A helical minibinder against a fungal PEBP-like protein

The starting design was an 81-residue helical minibinder, modelled against a PEBP-like protein from Clavulina sp. PMI_390.

Target: MNYIEFVLGKAVYSLRGRDAGLFTKLPQFKDLTPSITVTSTVADQLPAEYVYYGPRPPTLFPPISWTNPEGTQEVVVIIQDVDVPIPSPITHAIYYNISPDITTLPSEFFTIPNPTYAEHGIRVGKNGNGSIYWAPRPLYGHGAHRYFFQVIALNRKLESVIPDTKATYSQMAKAIKKEDIIGWGQWIATAQRMMSTK

Starting binder: LEELIRILLKLIRNPTKRDKRRAYREAKRLGRRGEISDEEFEDVFGVIQQFAPPDDDDQEEFKELAAMAERAYDRRRRRRR

Backbone model:
């Protein structure tokens, strides 16, 4: 039984809404309104197969699609949970070196033996747990959490100023300048874990 | 277990690397010594993911806790024979 998690989740229920810590709230995004529509073929309220049940991660990525503005040279995707009880969002994924020809991250994004990220040379930055994709695991008793899938189109490649792999959130924040950004958008998914009553 | 919960609640209000490392060490100690049940350890690990999420400096320690949680889960499932 998850009594400790549920009790603590309820106790900190009002601690959420860390939207100010979103990557797209950084100063270089000031006065840049979102212009990229990001969609998914799965429901915004994520089905159970996309959310942790126990300690083992789910095997599917929530697929997202977008279109790139003309002049795009690189796309960056950053996924954050803003409804965590700590004062800053949790970063679930950082993907960079995405070719402008790529406009979809599919359900098989990290599925072996032929994961999409490897096939297309997409670089994976550091998320909190060091995985390719840290799937949603919101606290029991803490209500639904919002996961922001932020897509950022750049007019240049970052390769000269960013590590080839495992770039951190801070490194991404320093590398991307306002003049590099030619479009951005987001898809907001929600996830909630409920204690079974059966 | 009370000490770990106290640390985690402190981290919610004032996150520090020192207290996060204390929380990870205490969780590891409790799980290794068998001082809490497998169900309690899974529960604690779930709380750690949200109250004390890993950063660049503590990913290895977090992975150790995750592996312990997976083993705890597997032991519970094996109770069926």

The binder's third helix ran from the target's N-terminal helix to its loops around Pro85 and Arg137. The first helix lay alongside, while the fourth reached target Pro55 and Arg56. All structures and binding effects described here came from computation rather than measurement.

The first step changed binder isoleucine 5 to valine and proline 54 to arginine. Ile5 had grazed target Ile4 and Leu8, and Pro54 had rested against target Gly128 and Trp134. With these edits in place, predicted binding fell. Val5 remained peripheral, and Arg54 hydrogen-bonded to the backbone of target Asn129. The binder shifted, and its Asp43 lost backbone hydrogen bonds to target Ile4 and Glu5, perhaps part of the cost.

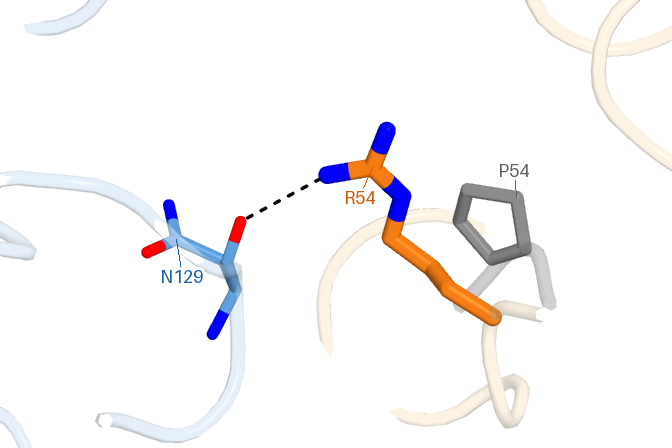
Proline 54 to arginine near target Asn129, with the old binder laid onto the new pose (old side chain gray, new orange, target blue). Throughout, dashed lines are the polar contacts of just the one model drawn; the discussion ignores those that don't recur across predictions.

The next step changed isoleucine 5 to tryptophan, aspartate 43 to asparagine, phenylalanine 62 to tryptophan and tyrosine 73 to leucine. Asp43 had hydrogen-bonded to the backbone of target Tyr3, Ile4 and Glu5, while Phe62 had touched target Asn129 and Tyr73 target Pro55. The computed consequence was worse binding. Trp5, Trp62 and Leu73 all found contacts, but Asn43 abandoned those backbone bonds. Exposed amides at the start of a helix favor a negative charge, which asparagine lacks.

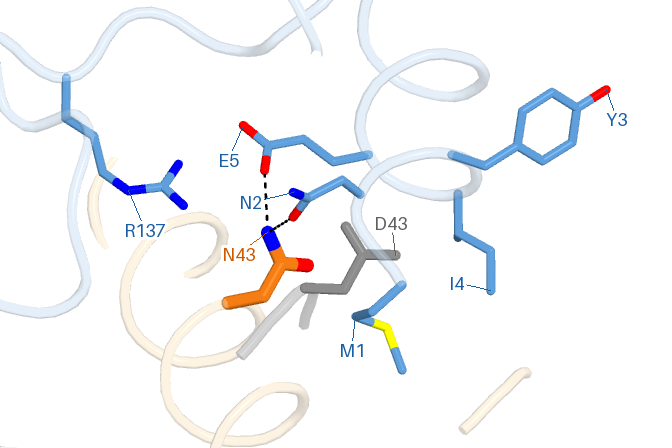
Aspartate 43 to asparagine beside target Met1 through Glu5.

Valine 44 to phenylalanine came with glutamine 49 to proline. Val44 had brushed target Ile4, and Gln49 target Ile90, Trp134 and Arg137. With this pair, the binder's modelled hold loosened. Phe44 settled against Ile4 and Pro49 against Trp134, but proline lacks an amide hydrogen and may have strained the third helix.

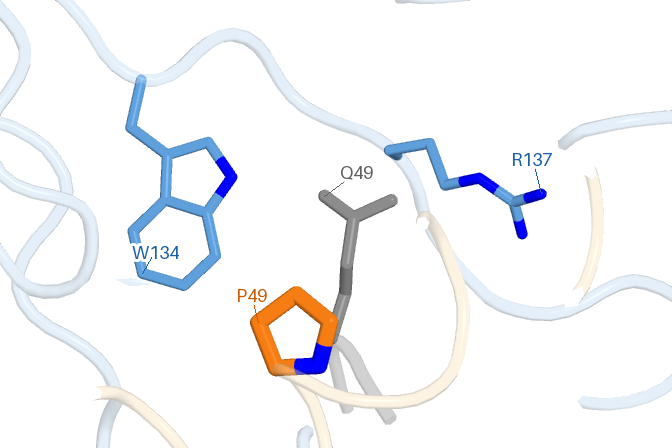
Glutamine 49 to proline near target Trp134 and Arg137.

Another step changed isoleucine 5 to tyrosine, valine 44 to glutamate, glutamine 49 to isoleucine and glutamine 59 to arginine. The first three had made only glancing contacts, whereas Gln59 had hydrogen-bonded to the backbone of target Asn127 and Gly128. If these edits were introduced, binding was predicted to weaken greatly. No reliable pose emerged, so contacts could not explain the loss.

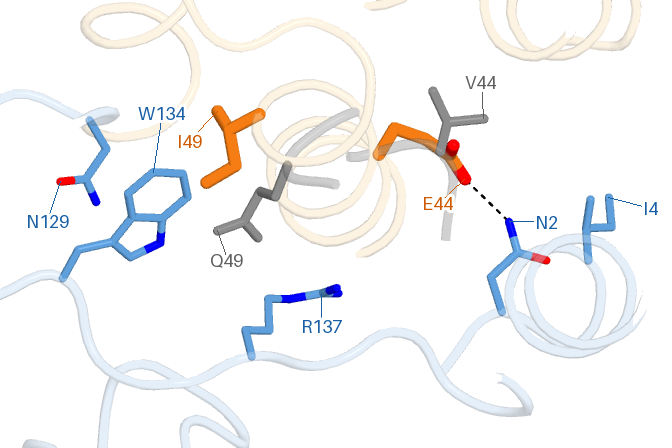
Glutamine 49 to isoleucine and valine 44 to glutamate, with target Ile4, Trp134 and Arg137.

Aspartate 43 to leucine was paired with aspartate 56 to glycine. Asp43 had capped the target's N-terminal helix, and Asp56 had touched target Lys126. Given these edits, the variant was expected to fall short of the current lead, still the starting design. Leu43 met target Met1 and Asn2, but its side chain could not accept hydrogen bonds, a plausible handicap. Gly56 made no lasting contact.

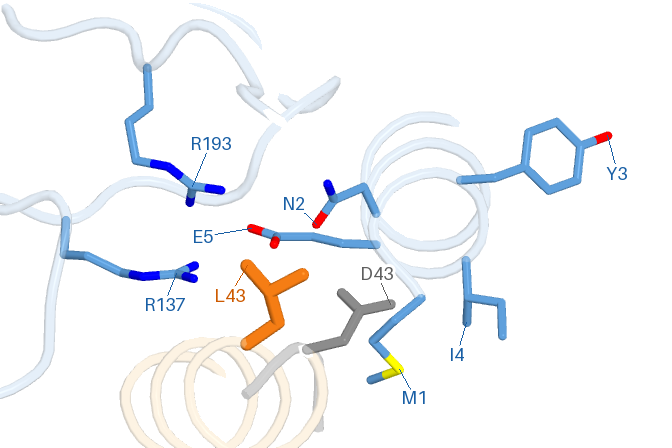
Aspartate 43 to leucine beside target Met1 through Glu5.

Aspartate 43 to leucine recurred with glutamine 50 to tryptophan, proline 54 to histidine and aspartate 74 to tyrosine. Besides the contacts of Asp43 and Pro54, these sites had supplied Gln50's hydrogen bond to the target's Arg137 backbone and Asp74's salt bridge with target Arg56. With all four in place, predicted binding fell sharply. The binder could not be placed with confidence, possibly because widely separated polar anchors went together.

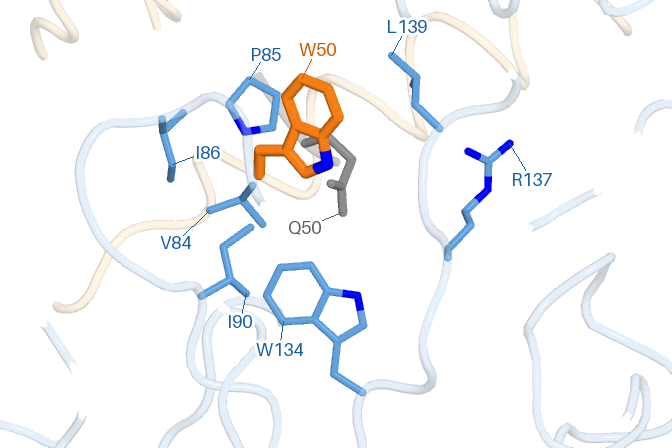
Glutamine 50 to tryptophan near target Pro85, Trp134, Arg137 and Leu139.

Aspartate 43 to glutamate and glutamine 49 to arginine then altered the helix cap and a residue that had skimmed target Arg137. The predicted consequence was poorer binding. Glu43 kept the backbone bonds, and Arg49 hydrogen-bonded to target Tyr52, but the pose moved and binder Gln50 left target Pro85 and Leu139. Glutamate's extra length, or repulsion between Arg49 and Arg137, may have been responsible.

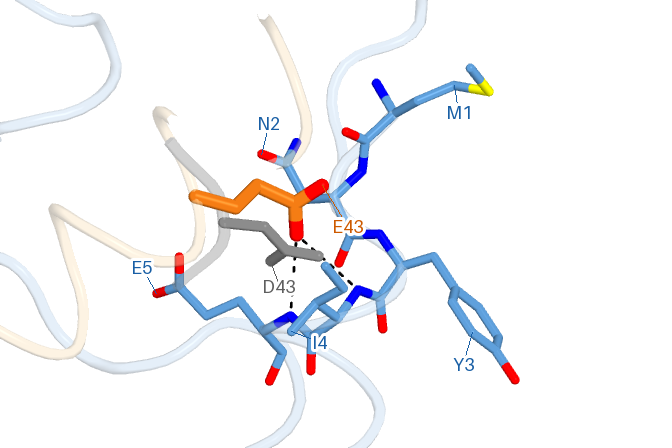
Aspartate 43 to glutamate beside target Asn2 through Glu5.

The following step changed arginine 13 to leucine and aspartate 43 to serine. Arg13 had lacked a regular partner, while Asp43 had bonded to the target backbone close to the like-charged target Glu5. With these edits, the modelled hold tightened, and the variant became the current lead. Leu13 grazed target Val12 and Leu15, and Ser43 hydrogen-bonded to Glu5. The pose shifted, bringing binder Ile5 and Leu8 against target Ile4 and Leu8. This nonpolar contact may have outweighed the lost cap.

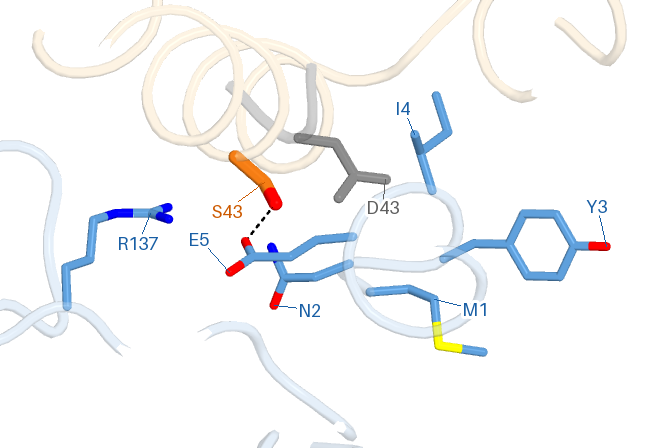
Aspartate 43 to serine beside target Asn2 and Glu5.

On that lead, a step changed leucine 9 to phenylalanine, leucine 13 to glutamine, isoleucine 36 to leucine and serine 43 to aspartate. Leu9 and Leu13 had lightly touched the target helix around Val12, Ile36 had stayed clear, and Ser43 had bonded to Glu5. If these edits were made, binding was predicted to improve, so all were carried forward. Phe9 lay against target Leu8 and Val12, Gln13 met Val12, and Leu36 remained outside the interface. Asp43 restored the cap and also bonded to target Asn2. Fuller hydrophobic packing and capping probably complemented each other, though neither was tested alone.

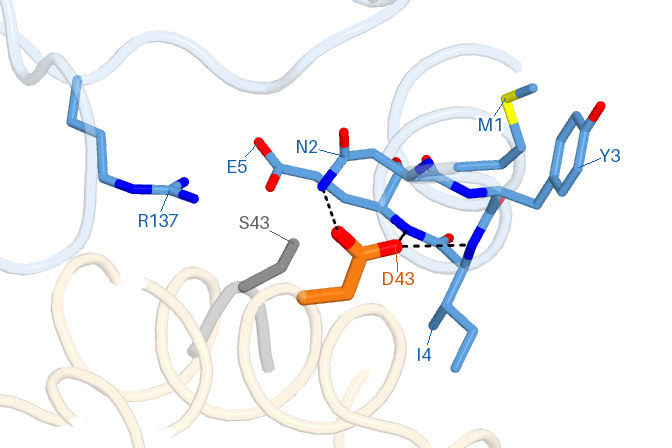
Serine 43 to aspartate beside target Asn2 through Glu5.

Next came glutamine 13 to methionine, proline 15 to glycine, phenylalanine 45 to leucine and phenylalanine 51 to valine. In the current lead, Gln13 had touched target Val12, Pro15 target Ile86, Phe45 target Pro55, and Phe51 target Pro85, Ile86 and Leu139. Given these edits, the variant was expected to fall far short. The pose shifted, Gly15 and Leu45 lost contact, and Met13 and Val51 only skimmed the target. The smaller side chains probably left nonpolar surfaces uncovered.

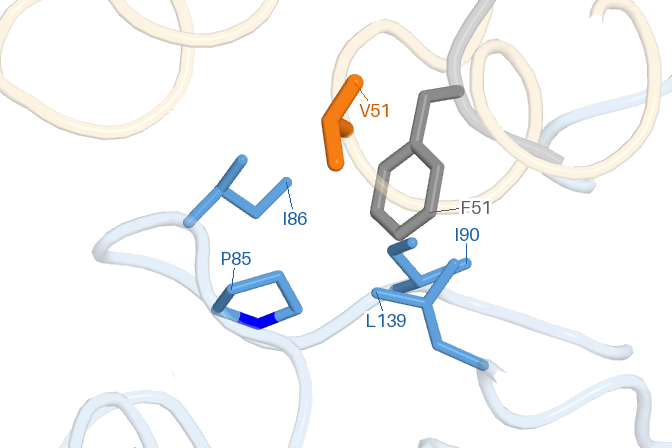
Phenylalanine 51 to valine near target Pro85, Ile86, Ile90 and Leu139.

Glutamate 40 to leucine and phenylalanine 51 to tyrosine replaced residues lying against target Ile4 and the Pro85 patch, respectively. With both in place, computed binding dropped steeply. Leu40 kept its contact and Tyr51 additionally reached target Ile90, but binder Gln49 and Glu70 lost touch with target Pro55. The added hydroxyl may have suited the nonpolar patch poorly.

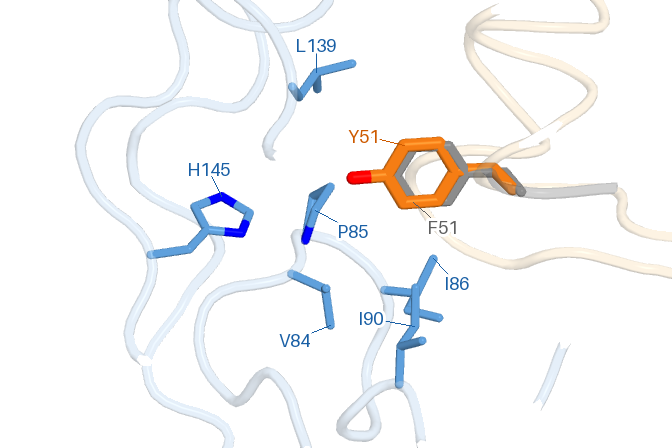
Phenylalanine 51 to tyrosine near target Pro85, Ile86, Ile90 and Leu139.

Isoleucine 5 to tyrosine was combined with tyrosine 73 to histidine. Ile5 had leaned on target Ile4, and Tyr73 had spanned target Tyr53, Gly54 and Pro55. The modelled consequence was much worse binding. Tyr5 still met Ile4, but His73 retained only Pro55, suggesting that the smaller, more polar ring covered this loop less well.

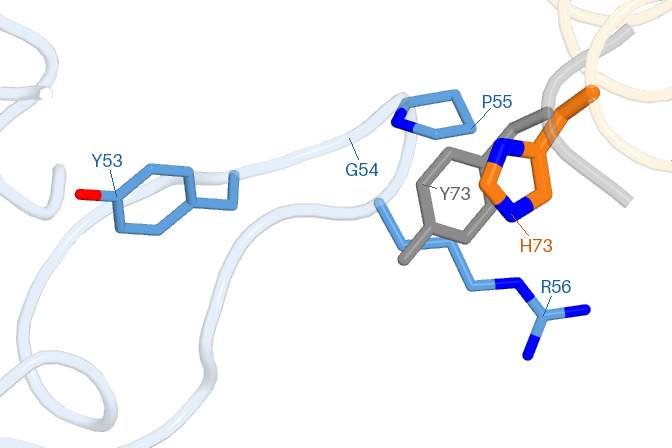
Tyrosine 73 to histidine beside target Tyr53 through Arg56.

A further step changed aspartate 43 to serine and glutamine 49 to lysine. Asp43 had formed the cap, while Gln49 had touched target Tyr52 and hydrogen-bonded to the backbone of target Pro55. With these edits, the predicted hold loosened greatly. Ser43 bonded to target Asn2 and Glu5, Lys49 merely brushed target Asn129, and binder Phe45 and Ala69 left Pro55. Since serine had earlier accompanied a gain, the disruption around Pro55 was a plausible contributor.

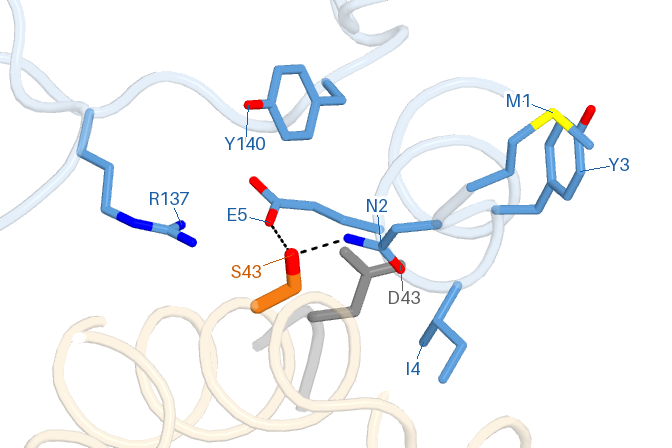
Aspartate 43 to serine beside target Asn2 through Glu5.

Glutamate 39 to tyrosine and phenylalanine 51 to tyrosine came with alanine 69 to lysine and tyrosine 73 to alanine. Glu39 had touched target Met1, Phe51 the Pro85 patch, and Ala69 and Tyr73 target Pro55. If these were introduced, binding was expected to weaken markedly. Tyr39 grazed Met1 and Tyr51 again reached Ile90, but Lys69 and Ala73 made no stable contact. Binder Phe45, Gln49 and Glu70 also released Pro55, which probably mattered.

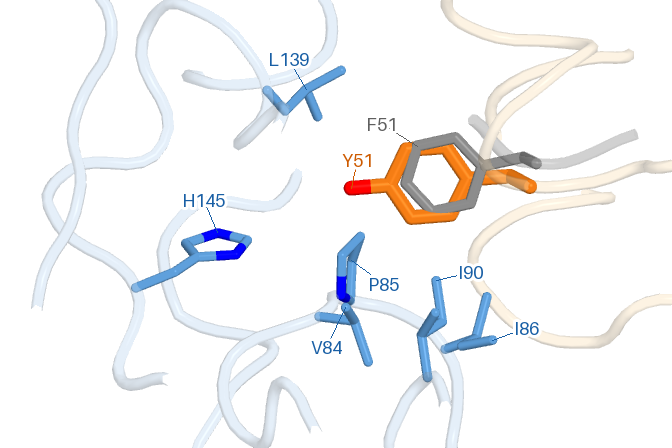
Phenylalanine 51 to tyrosine among target Pro85, Ile86, Ile90 and Leu139.

Leucine 1 to isoleucine accompanied proline 15 to lysine. Leu1 had brushed target Ile4, and Pro15 had rested on target Ile86. Given this pair, the variant was predicted to trail the current lead by far. Ile1 lost contact, Lys15 still met Ile86, and binder Asp43 and Tyr73 lost their links to target Tyr3 and Tyr53, respectively. These modest changes did not explain so large a loss.

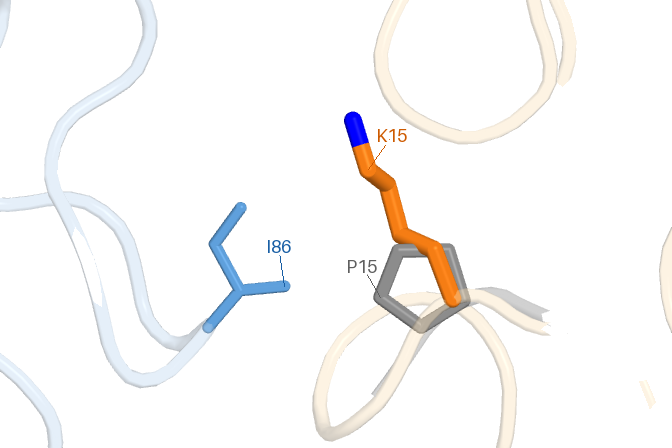
Proline 15 to lysine beside target Ile86.

The best design was therefore the lead carrying Phe9, Gln13 and Leu36, with Asp43 restored. It had a confidently modelled interface and was predicted to bind far better than the start.

Final binder: LEELIRILFKLIQNPTKRDKRRAYREAKRLGRRGELSDEEFEDVFGVIQQFAPPDDDDQEEFKELAAMAERAYDRRRRRRR

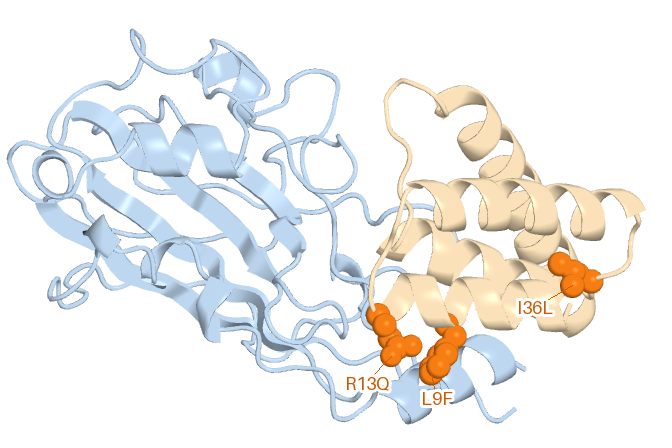
The final complex, with the target pale blue, the binder pale orange and side chains differing from the start as orange spheres.

Because edits always came in groups, individual preferences remained inferences. The predictions favored nonpolar binder side chains at 5, 8, 9 and 12 against target Ile4, Leu8 and Val12, and aspartate at 43 capping that helix, although serine was tolerated in one setting. They favored Phe51 on target Pro85, Ile86 and Leu139, with Pro15 against Ile86. Around target Pro55, they favored aromatic Phe45 and Tyr73, small Ala69 and hydrogen-bonding Gln49, with acidic Glu70 and Asp74 facing target Arg56. The changes to avoid, on these predictions, were shrinking the aromatics, adding a hydroxyl at 51, placing leucine at 43, and putting proline or a positive charge at 49.